# Side-chain swaps in a nanobody against a DUF1330 protein

A phenylalanine on a glutamate-rich helical stretch marks this site on the target, a DUF1330 domain-containing protein from Gammaproteobacteria. Beside it lie strands bearing hydrophobic residues and two consecutive glycines.

Target sequence: MNKGYWISQVSGIHNEKLFNEYFEATAPLVERGDYKLIIGGPVKKVLEGDEMVFSAVLEFDSIEKALSYYDNEDYQKALKIMGDDVKEVVVRNIVVVEG

Starting nanobody: QVQLVETGGGLVQAGGSLRLSCAASGNTDGIYQMGWYRQAPGKQRELVAAIIFGVLINYADSVQGRFTISRDNAKNAVYLQMNSLTPEDTAVYFCNAYKYLRDGPKGAERYWGQGTQVTVSS

The two are predicted to dock like this:
């Protein structure tokens, strides 16, 4: 079936400690197979457009899973590490694309 | 398929320093995180420090400012410099790595070293 993808582009990290703790809290979710981390790391070069510092691509087994996963209880628990206002910690776009 | 080899543990007086080393070998492609955990008798294993994607560093609150993690990317090695040690730092220290997986049901797999004892006497 068609896979789904989260494409994440981070333009700024205001609180590295909380962002790192959030990212670490997602490790068990990846380990159990909720999604795969295909690409992740610091941006090497911006060819066009706004400055970005970090990017990630997550692969889900289906587009339906990719569309619904943001509301997953365990993911939301990890997200809450960054507090009620995520923009105080990280400025990013996350979009869903069908493969 | 990834082996982690730890060195540097031992006995040290309170206020002293130790440096732990861990080298990864085998199929190391896809390792995105390396770090150190510790486990004291009767306690759960806890994170001490980690390096994520070679650039993002996280420390446990209890070691912040006293411990320094660093990585040699060319050697797939990670180090933990431990300063101002106290008896509360006594534990078995484990090297840890996460490797992302492209195939199969899991998205990542976690690897552990054998552990090295650190004992801090008063």
């Amino acid at each position: 079936m068609n896979k789904g993808y989260w494409i994440s582009q981070v333009s700024g990290i205001h609180n590295e400690k909380l962002f790192n703790e959030y990212f670490e809290a997602t490790a068990p979710l990846v380990e159990r197979g909720d999604y795969k981390l295909i690409i992740g790391g610091p941006v090497k070069k911006v060819l066009e457009g706004d400055e970005m510092v970090f990017s990630a691509v997550l692969e889900f087994d289906s587009i339906e899973k990719a569309l619904s996963y943001y509301d997953n209880e365990d993911y939301q628990k990890a997200l809450k590490i960054m507090g009620d206002d995520v923009k105080e910690v990280v400025v990013r776009n996350i979009v869903v694309v069908e493969g | 398929q990834v082996q982690l080899v730890e060195t540097g543990g031992g006995l040290v007086q309170a206020g002293g320093s130790l440096r732990l080393s861990c080298a990864a070998s085998g199929n190391t492609d896809g390792i995105y995180q390396m770090g150190w955990y510790r486990q004291a008798p009767g306690k759960q294993r806890e994170l001490v420090a980690a390096i994520i994607f070679g650039v993002l560093i996280n420390y446990a609150d209890s070691v912040q400012g006293r411990f320094t993690i660093s990585r040699d990317n060319a050697k797939n090695a990670v180090y933990l410099q431990m300063n101002s040690l106290t008896p509360e730092d006594t534990a078995v220290y484990f090297c840890n790595a996460y490797k992302y997986l492209r195939d199969g049901p899991k998205g990542a797999e976690r690897y552990w070293g054998q552990g090295t004892q650190v004992t801090v006497s008063s």

All structures and outcomes here come from computation, not measurement. Numbering is sequential along each chain and follows no antibody scheme. Swaps are always in the binder, and each mutant is compared with the template, the best design so far.

## Leu56Ala + Asn58Asp

In CDR2, Leu56 grazes target Phe19, Asn20 and Phe54, and Asn58 grazes target Lys17, Asn20, Glu21 and Glu24. The pair is predicted to impair binding severely. No reliable pose emerges; lost hydrophobic bulk or an acid beside two glutamates could be responsible.

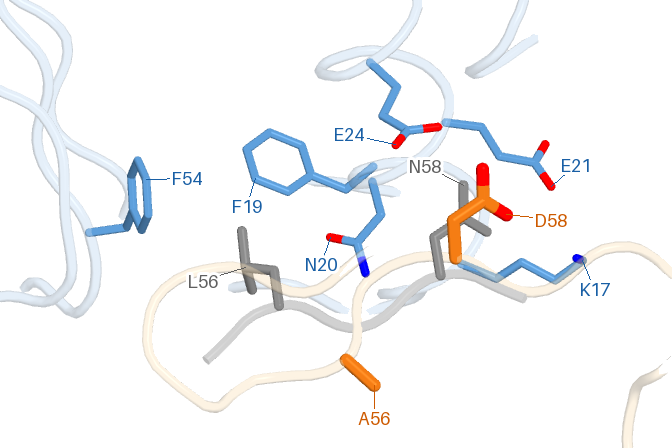
Leu56Ala + Asn58Asp overlaid on the template pose near target Phe19, Asn20 and Glu24, with old side chains gray, new ones orange and target residues blue. Only one of the repeated predictions is pictured each time, with dashes for its possible hydrogen bonds; some don't hold up in repeat predictions, and the text doesn't count them.

## Tyr32Trp

Tyr32 in CDR1 rests against target Phe23. With tryptophan there, the predicted association seems to deteriorate sharply. The binder's placement becomes uncertain, perhaps because the larger ring does not fit.

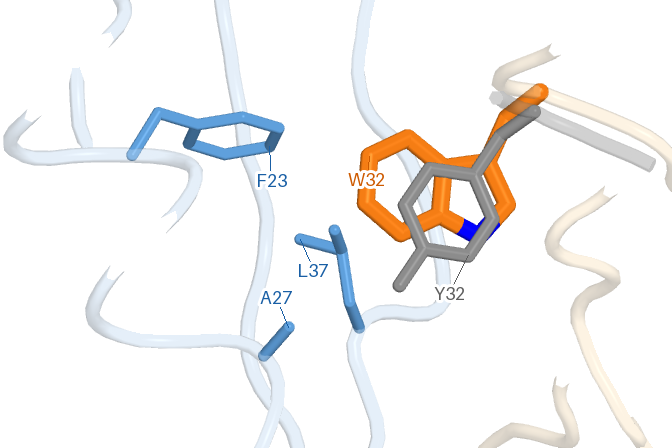
Tyr32Trp with target Phe23, Ala27 and Leu37.

## Gln33Thr + Lys106Gly

Gln33 hydrogen-bonds to target Glu24, and Lys106 in CDR3 has a backbone hydrogen bond to target Lys36. With both swaps installed, the binder is expected to prove far inferior. Its contacts are unresolved, but threonine may fall short of the glutamate, or glycine may loosen the loop.

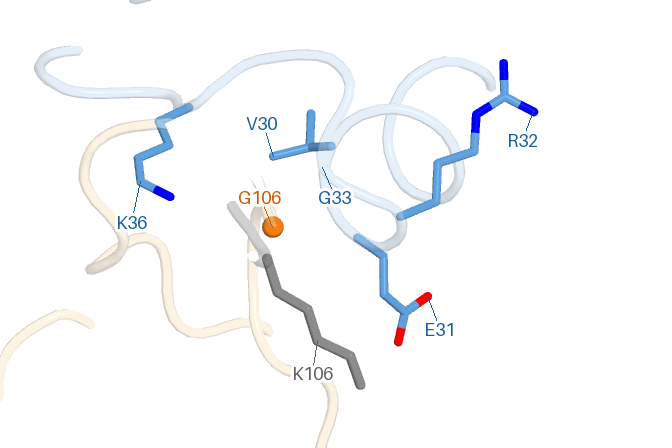
Lys106Gly on the template pose, near target Glu31 and Lys36.

## Phe53Leu + Asn58Asp

Here the swaps replace the lightly engaged Asn58 and Phe53, which nestles among target Phe23, Leu37, Gly40, Gly41 and Phe54. Computed binding is greatly diminished, with no dependable pose. A flat ring plausibly covers the glycines better than leucine, though the aspartate may also be at fault.

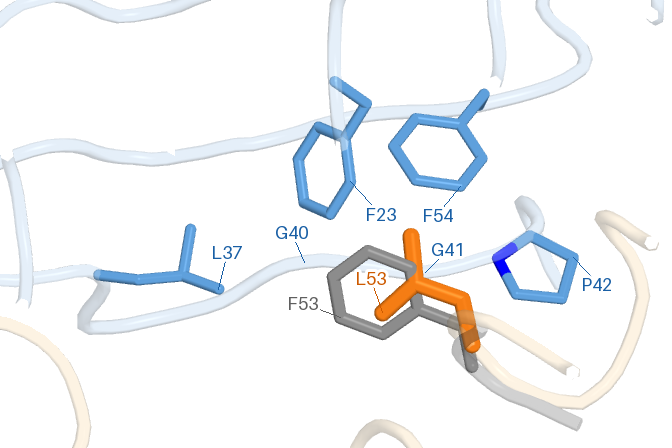
Phe53Leu on the template pose, among target Phe23, Leu37, Gly40, Gly41 and Phe54.

## Tyr98Phe

Tyr98 in CDR3 lies against target Ala27. If its hydroxyl were removed, binding would be expected to improve. Phe98 touches target Ala27, Val30 and Glu31, and binder Ala108 gains a backbone-to-backbone hydrogen bond with target Val30. Without a polar tip to accommodate, the ring may settle closer to the helix. This mutant becomes the template.

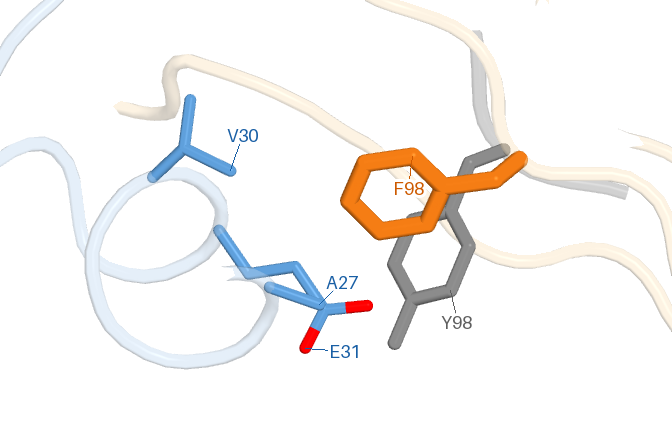
Tyr98Phe with target Ala27, Val30 and Glu31.

## Tyr32Leu + Gly107Leu

Tyr32 now only brushes target Leu37, while Gly107 bonds backbone to backbone with target Val30. The model says these swaps greatly weaken the interface. It finds no trustworthy pose, possibly because such a close backbone approach leaves no room for leucine at 107.

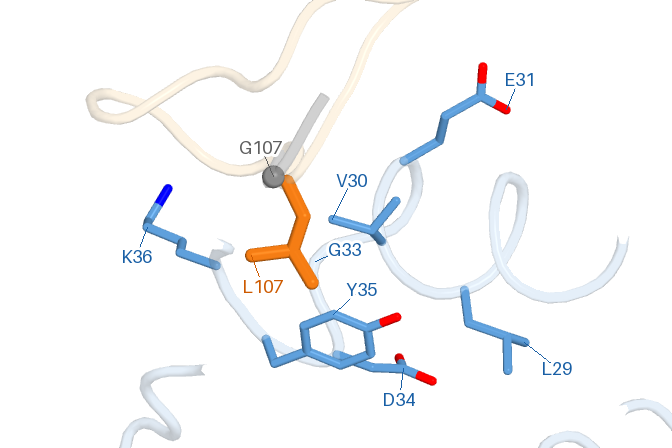
Gly107Leu on the template pose, near target Val30, Gly33 and Lys36.

## Ile52Leu + Pro105Ser

Ile52 contacts target Phe23, and Pro105 skims target Arg32 and Gly33. Together the swaps are predicted to impair binding badly. No clear pose remains to explain this, although altered branching or a floppier CDR3 could matter.

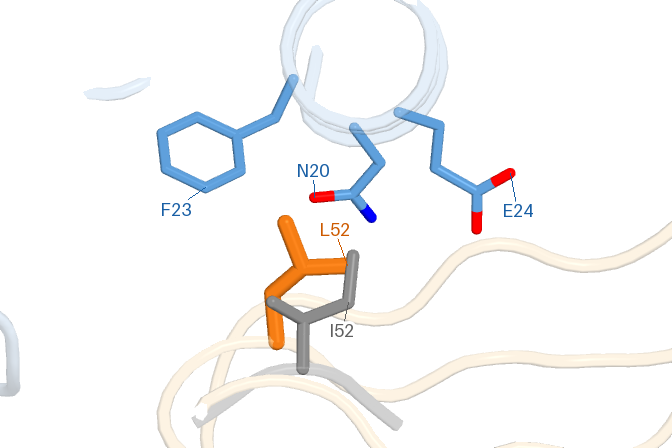
Ile52Leu with target Asn20, Phe23 and Glu24.

## Ile57Thr + Asn58Arg

Both old residues meet target Asn20, Ile57 through a backbone hydrogen bond and Asn58 through packing. With these swaps, the modelled association seems to improve. Thr57 keeps the bond, while Arg58 lies along target Asn20 and Glu21 and forms a salt bridge with target Glu24. A positive charge should suit this acidic stretch, but neither swap is tested alone. Both enter the template.

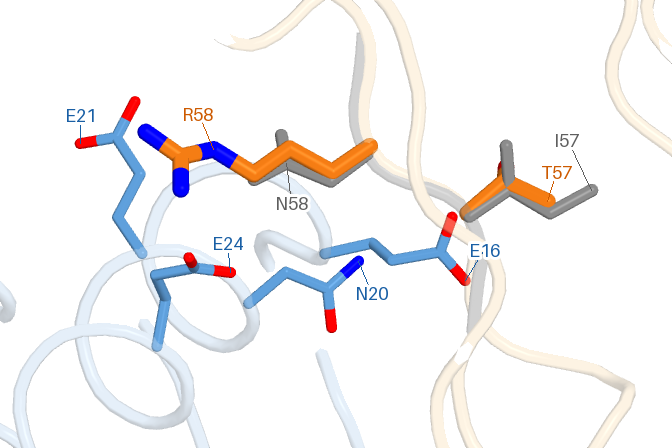
Ile57Thr + Asn58Arg with target Glu16, Asn20, Glu21 and Glu24.

## Gln33Tyr + Gly107Asp

Gln33 now sits at the fringe of target Phe23 and Glu24, and Gly107 still bonds to target Val30. With the pair installed, the binder is predicted to prove much poorer. It has no settled placement; tyrosine may crowd the helix, or aspartate may repel target Glu31.

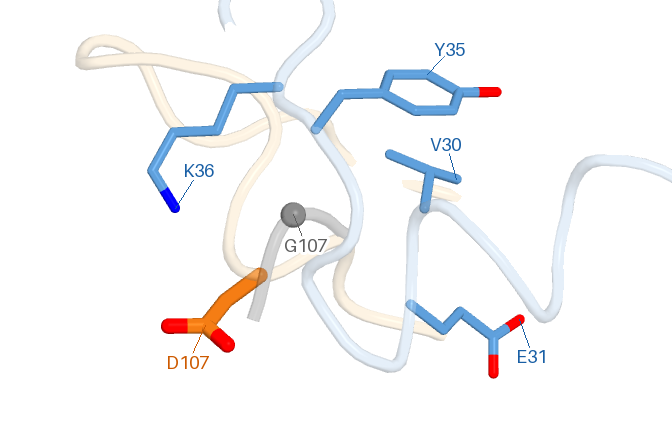
Gly107Asp on the template pose, near target Val30 and Glu31.

## Arg58Asp + Pro105Gly

This mutant replaces Arg58, salt-bridged to target Glu24, and Pro105, lightly touching target Arg32, Gly33 and Lys36. Predicted binding falls steeply, and the pose is uncertain. Charge reversal beside the glutamates is a likely cause, though added loop flexibility may contribute.

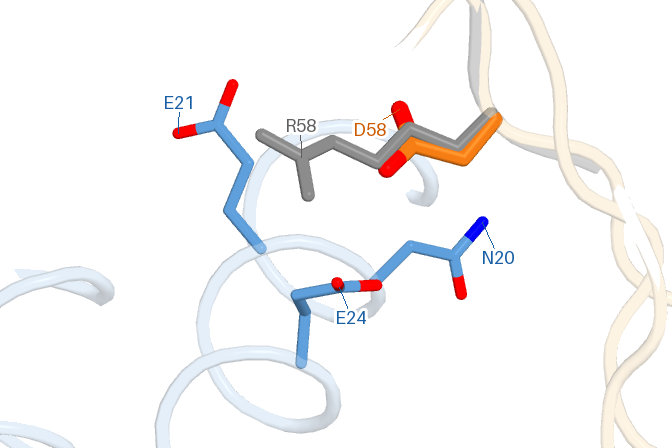
Arg58Asp on the template pose, near target Asn20, Glu21 and Glu24.

## Gly104Lys

Gly104 makes a backbone hydrogen bond to target Lys36. If it became lysine, predicted binding would be heavily compromised. No convincing complex appears. The loop may need glycine's backbone freedom, or the two lysines may repel each other.

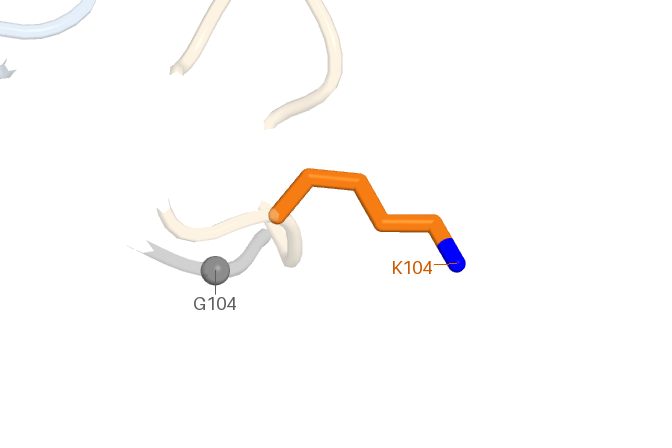
Gly104Lys, with no target residue close enough to draw.

## Leu56Glu + Leu101Glu

Leu56 now leans on target Glu16 and Phe19, while Leu101 just reaches target Lys36. The model says the two acids weaken the interface substantially. The geometry is unresolved, but glutamate at 56 would presumably trade hydrophobic contact for repulsion from target Glu16.

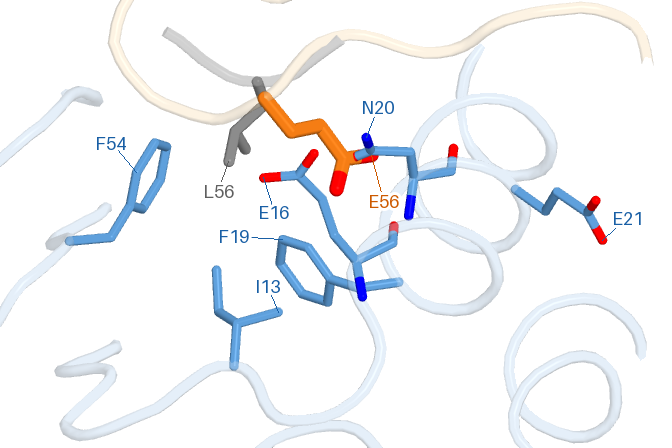
Leu56Glu on the template pose, near target Glu16, Phe19 and Phe54.

## Arg58Lys + Ala108Met

Arg58 contacts target Asn20, Glu21 and Glu24, and Ala108 fits against target Val30 and Glu31. These swaps are expected to do great harm to binding, and they leave no credible pose. Lysine keeps the charge, so suspicion falls on methionine's bulk, although the effects cannot be separated.

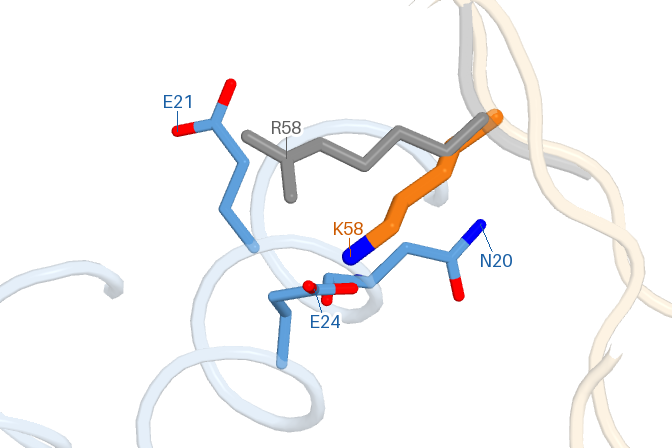
Arg58Lys on the template pose, near target Asn20, Glu21 and Glu24.

## Phe53Thr + Lys106Asn

Phe53 covers the hydrophobic patch around target Phe23 and Leu37, and Lys106 meets target Glu31 and Lys36. With both replaced, the computed association seems to deteriorate drastically. The binder cannot be placed reliably, and threonine may be too small and polar for that patch.

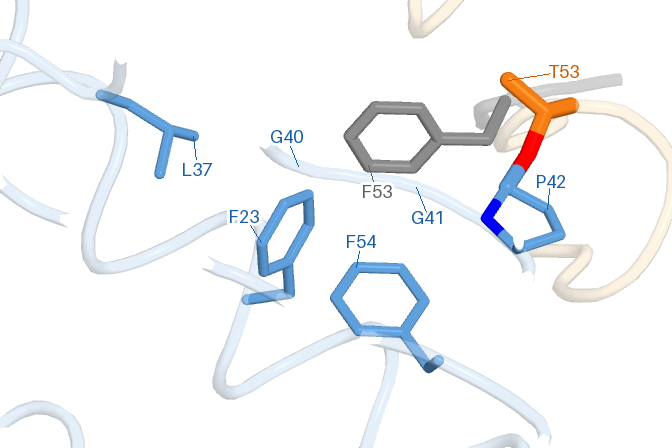
Phe53Thr with target Phe23, Leu37, Gly40, Gly41 and Phe54.

## Tyr32Lys + Tyr100Ile

Tyr32 brushes target Leu37, and Tyr100 spans target Val30 and Leu37. With these swaps installed, the binder is expected to prove far weaker. Lys32 merely grazes target Gly40, and Ile100 keeps only target Leu37. Binder Phe98 also loses target Val30, and binder Lys106 loses its bond to target Lys36, suggesting that one or both tyrosines help seat CDR3.

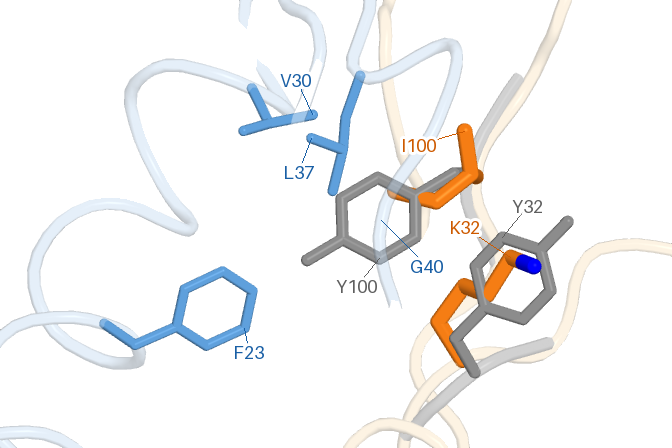
Tyr32Lys + Tyr100Ile with target Phe23, Val30, Leu37 and Gly40.

## Leu56Glu + Phe98His

Here the swaps remove Leu56 from target Glu16 and Phe19, and Phe98 from target Ala27, Val30 and Glu31. Modelled binding is much diminished, with no firm pose. Either change could cost nonpolar packing, and the acid again lies near a target glutamate.

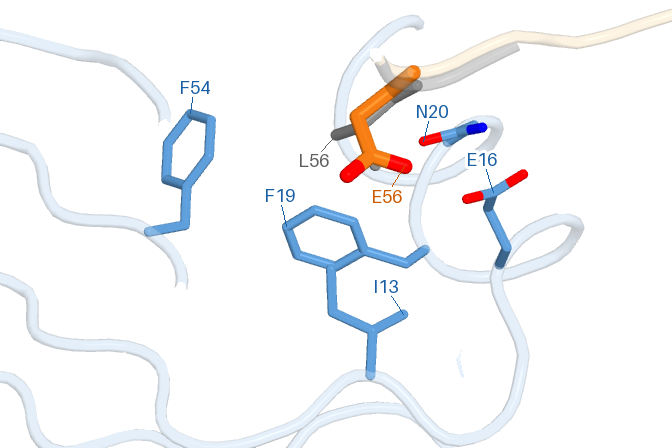
Leu56Glu on the template pose, near target Ile13, Glu16 and Phe19.

## Leu56Arg + Gly104Tyr

Leu56 touches target Glu16 and Phe19, and Gly104 bonds to target Lys36. If both swaps were made, computed binding would be severely compromised. New contacts cannot be assigned. Losing the glycine may be enough, as with Gly104Lys, so this says little about arginine at 56.

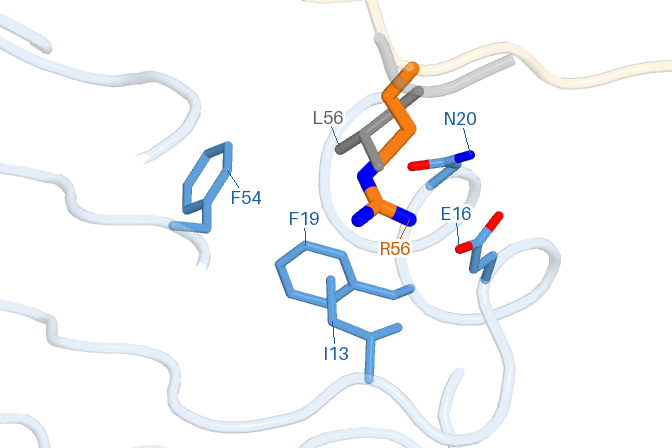
Leu56Arg with target Glu16, Phe19 and Phe54.

## Lys106Pro

Lys106 rests on target Glu31 and has a backbone bond to target Lys36. The model says proline weakens the interface greatly, and it offers no dependable pose. Proline lacks an amide hydrogen and restricts the backbone, either of which could disrupt this loop.

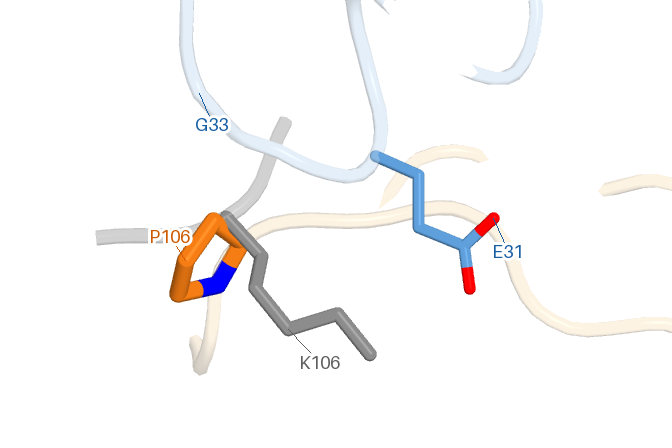
Lys106Pro with target Glu31 and Gly33.

## Arg58Leu + Phe98Arg

Arg58 holds the salt bridge to target Glu24, while Phe98 contacts target Ala27, Val30 and Glu31. The pair is predicted to improve binding. Arg98 takes over the bridge, and Leu58 lies against target Asn20 and Glu24. Binder Tyr32 regains target Phe23, and binder Arg110 picks up target Glu31. The swaps may complement each other, one supplying the charge the other removes, so neither earns sole credit. Both are kept.

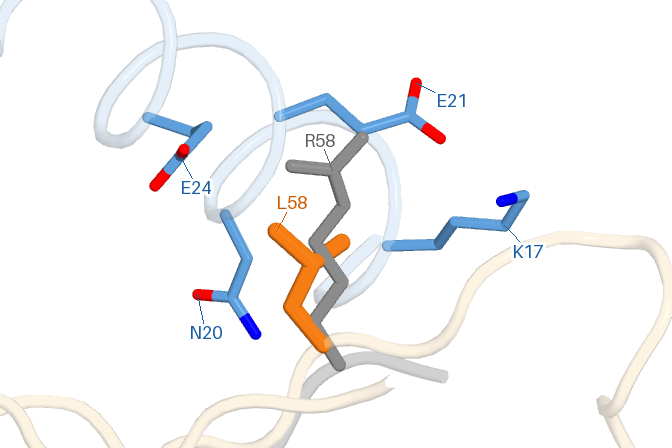
Arg58Leu with target Lys17, Asn20, Glu21 and Glu24.

## Ile57Thr + Asn58Leu + Tyr98Arg

The best design overall carries these three net swaps and is predicted to bind far better than the start, with a confidently modelled interface.

Final sequence: QVQLVETGGGLVQAGGSLRLSCAASGNTDGIYQMGWYRQAPGKQRELVAAIIFGVLTLYADSVQGRFTISRDNAKNAVYLQMNSLTPEDTAVYFCNARKYLRDGPKGAERYWGQGTQVTVSS

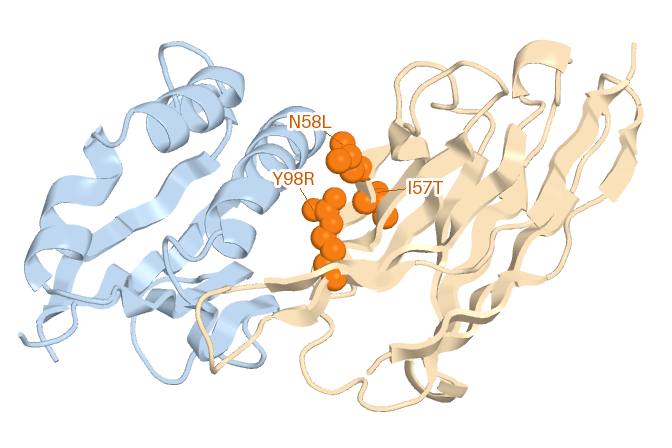
The final complex, with the target pale blue, the binder pale orange and side chains differing from the start as orange spheres.

## What this target wants

The predictions favor hydrophobic cover around target Phe23, provided by an aromatic ring at binder position 53 together with binder Tyr32 and Ile52. Binder Val55, Leu56 and Tyr100 extend this cover to target Pro42, Phe19 and Val30, respectively.

They also favor an arginine reaching target Glu24, from binder position 58 or, in the best design, from 98 with leucine at 58. In that design binder Gln33 and Tyr37 hydrogen-bond to the same glutamate. Further salt bridges join binder Arg110 to target Glu31 and binder Asp61 to target Lys17.

CDR3 holds target Val30 and Lys36 through backbone hydrogen bonds, and the models prefer it with Gly104, Lys106, Gly107 and Ala108 intact.

The clearest swaps to avoid are Tyr32Trp, Gly104Lys and Lys106Pro, each predicted to be very harmful alone. Acids at binder positions 56 or 58, smaller residues at 53 and larger ones at 107 or 108 also look unfavorable, though that evidence comes only from paired swaps.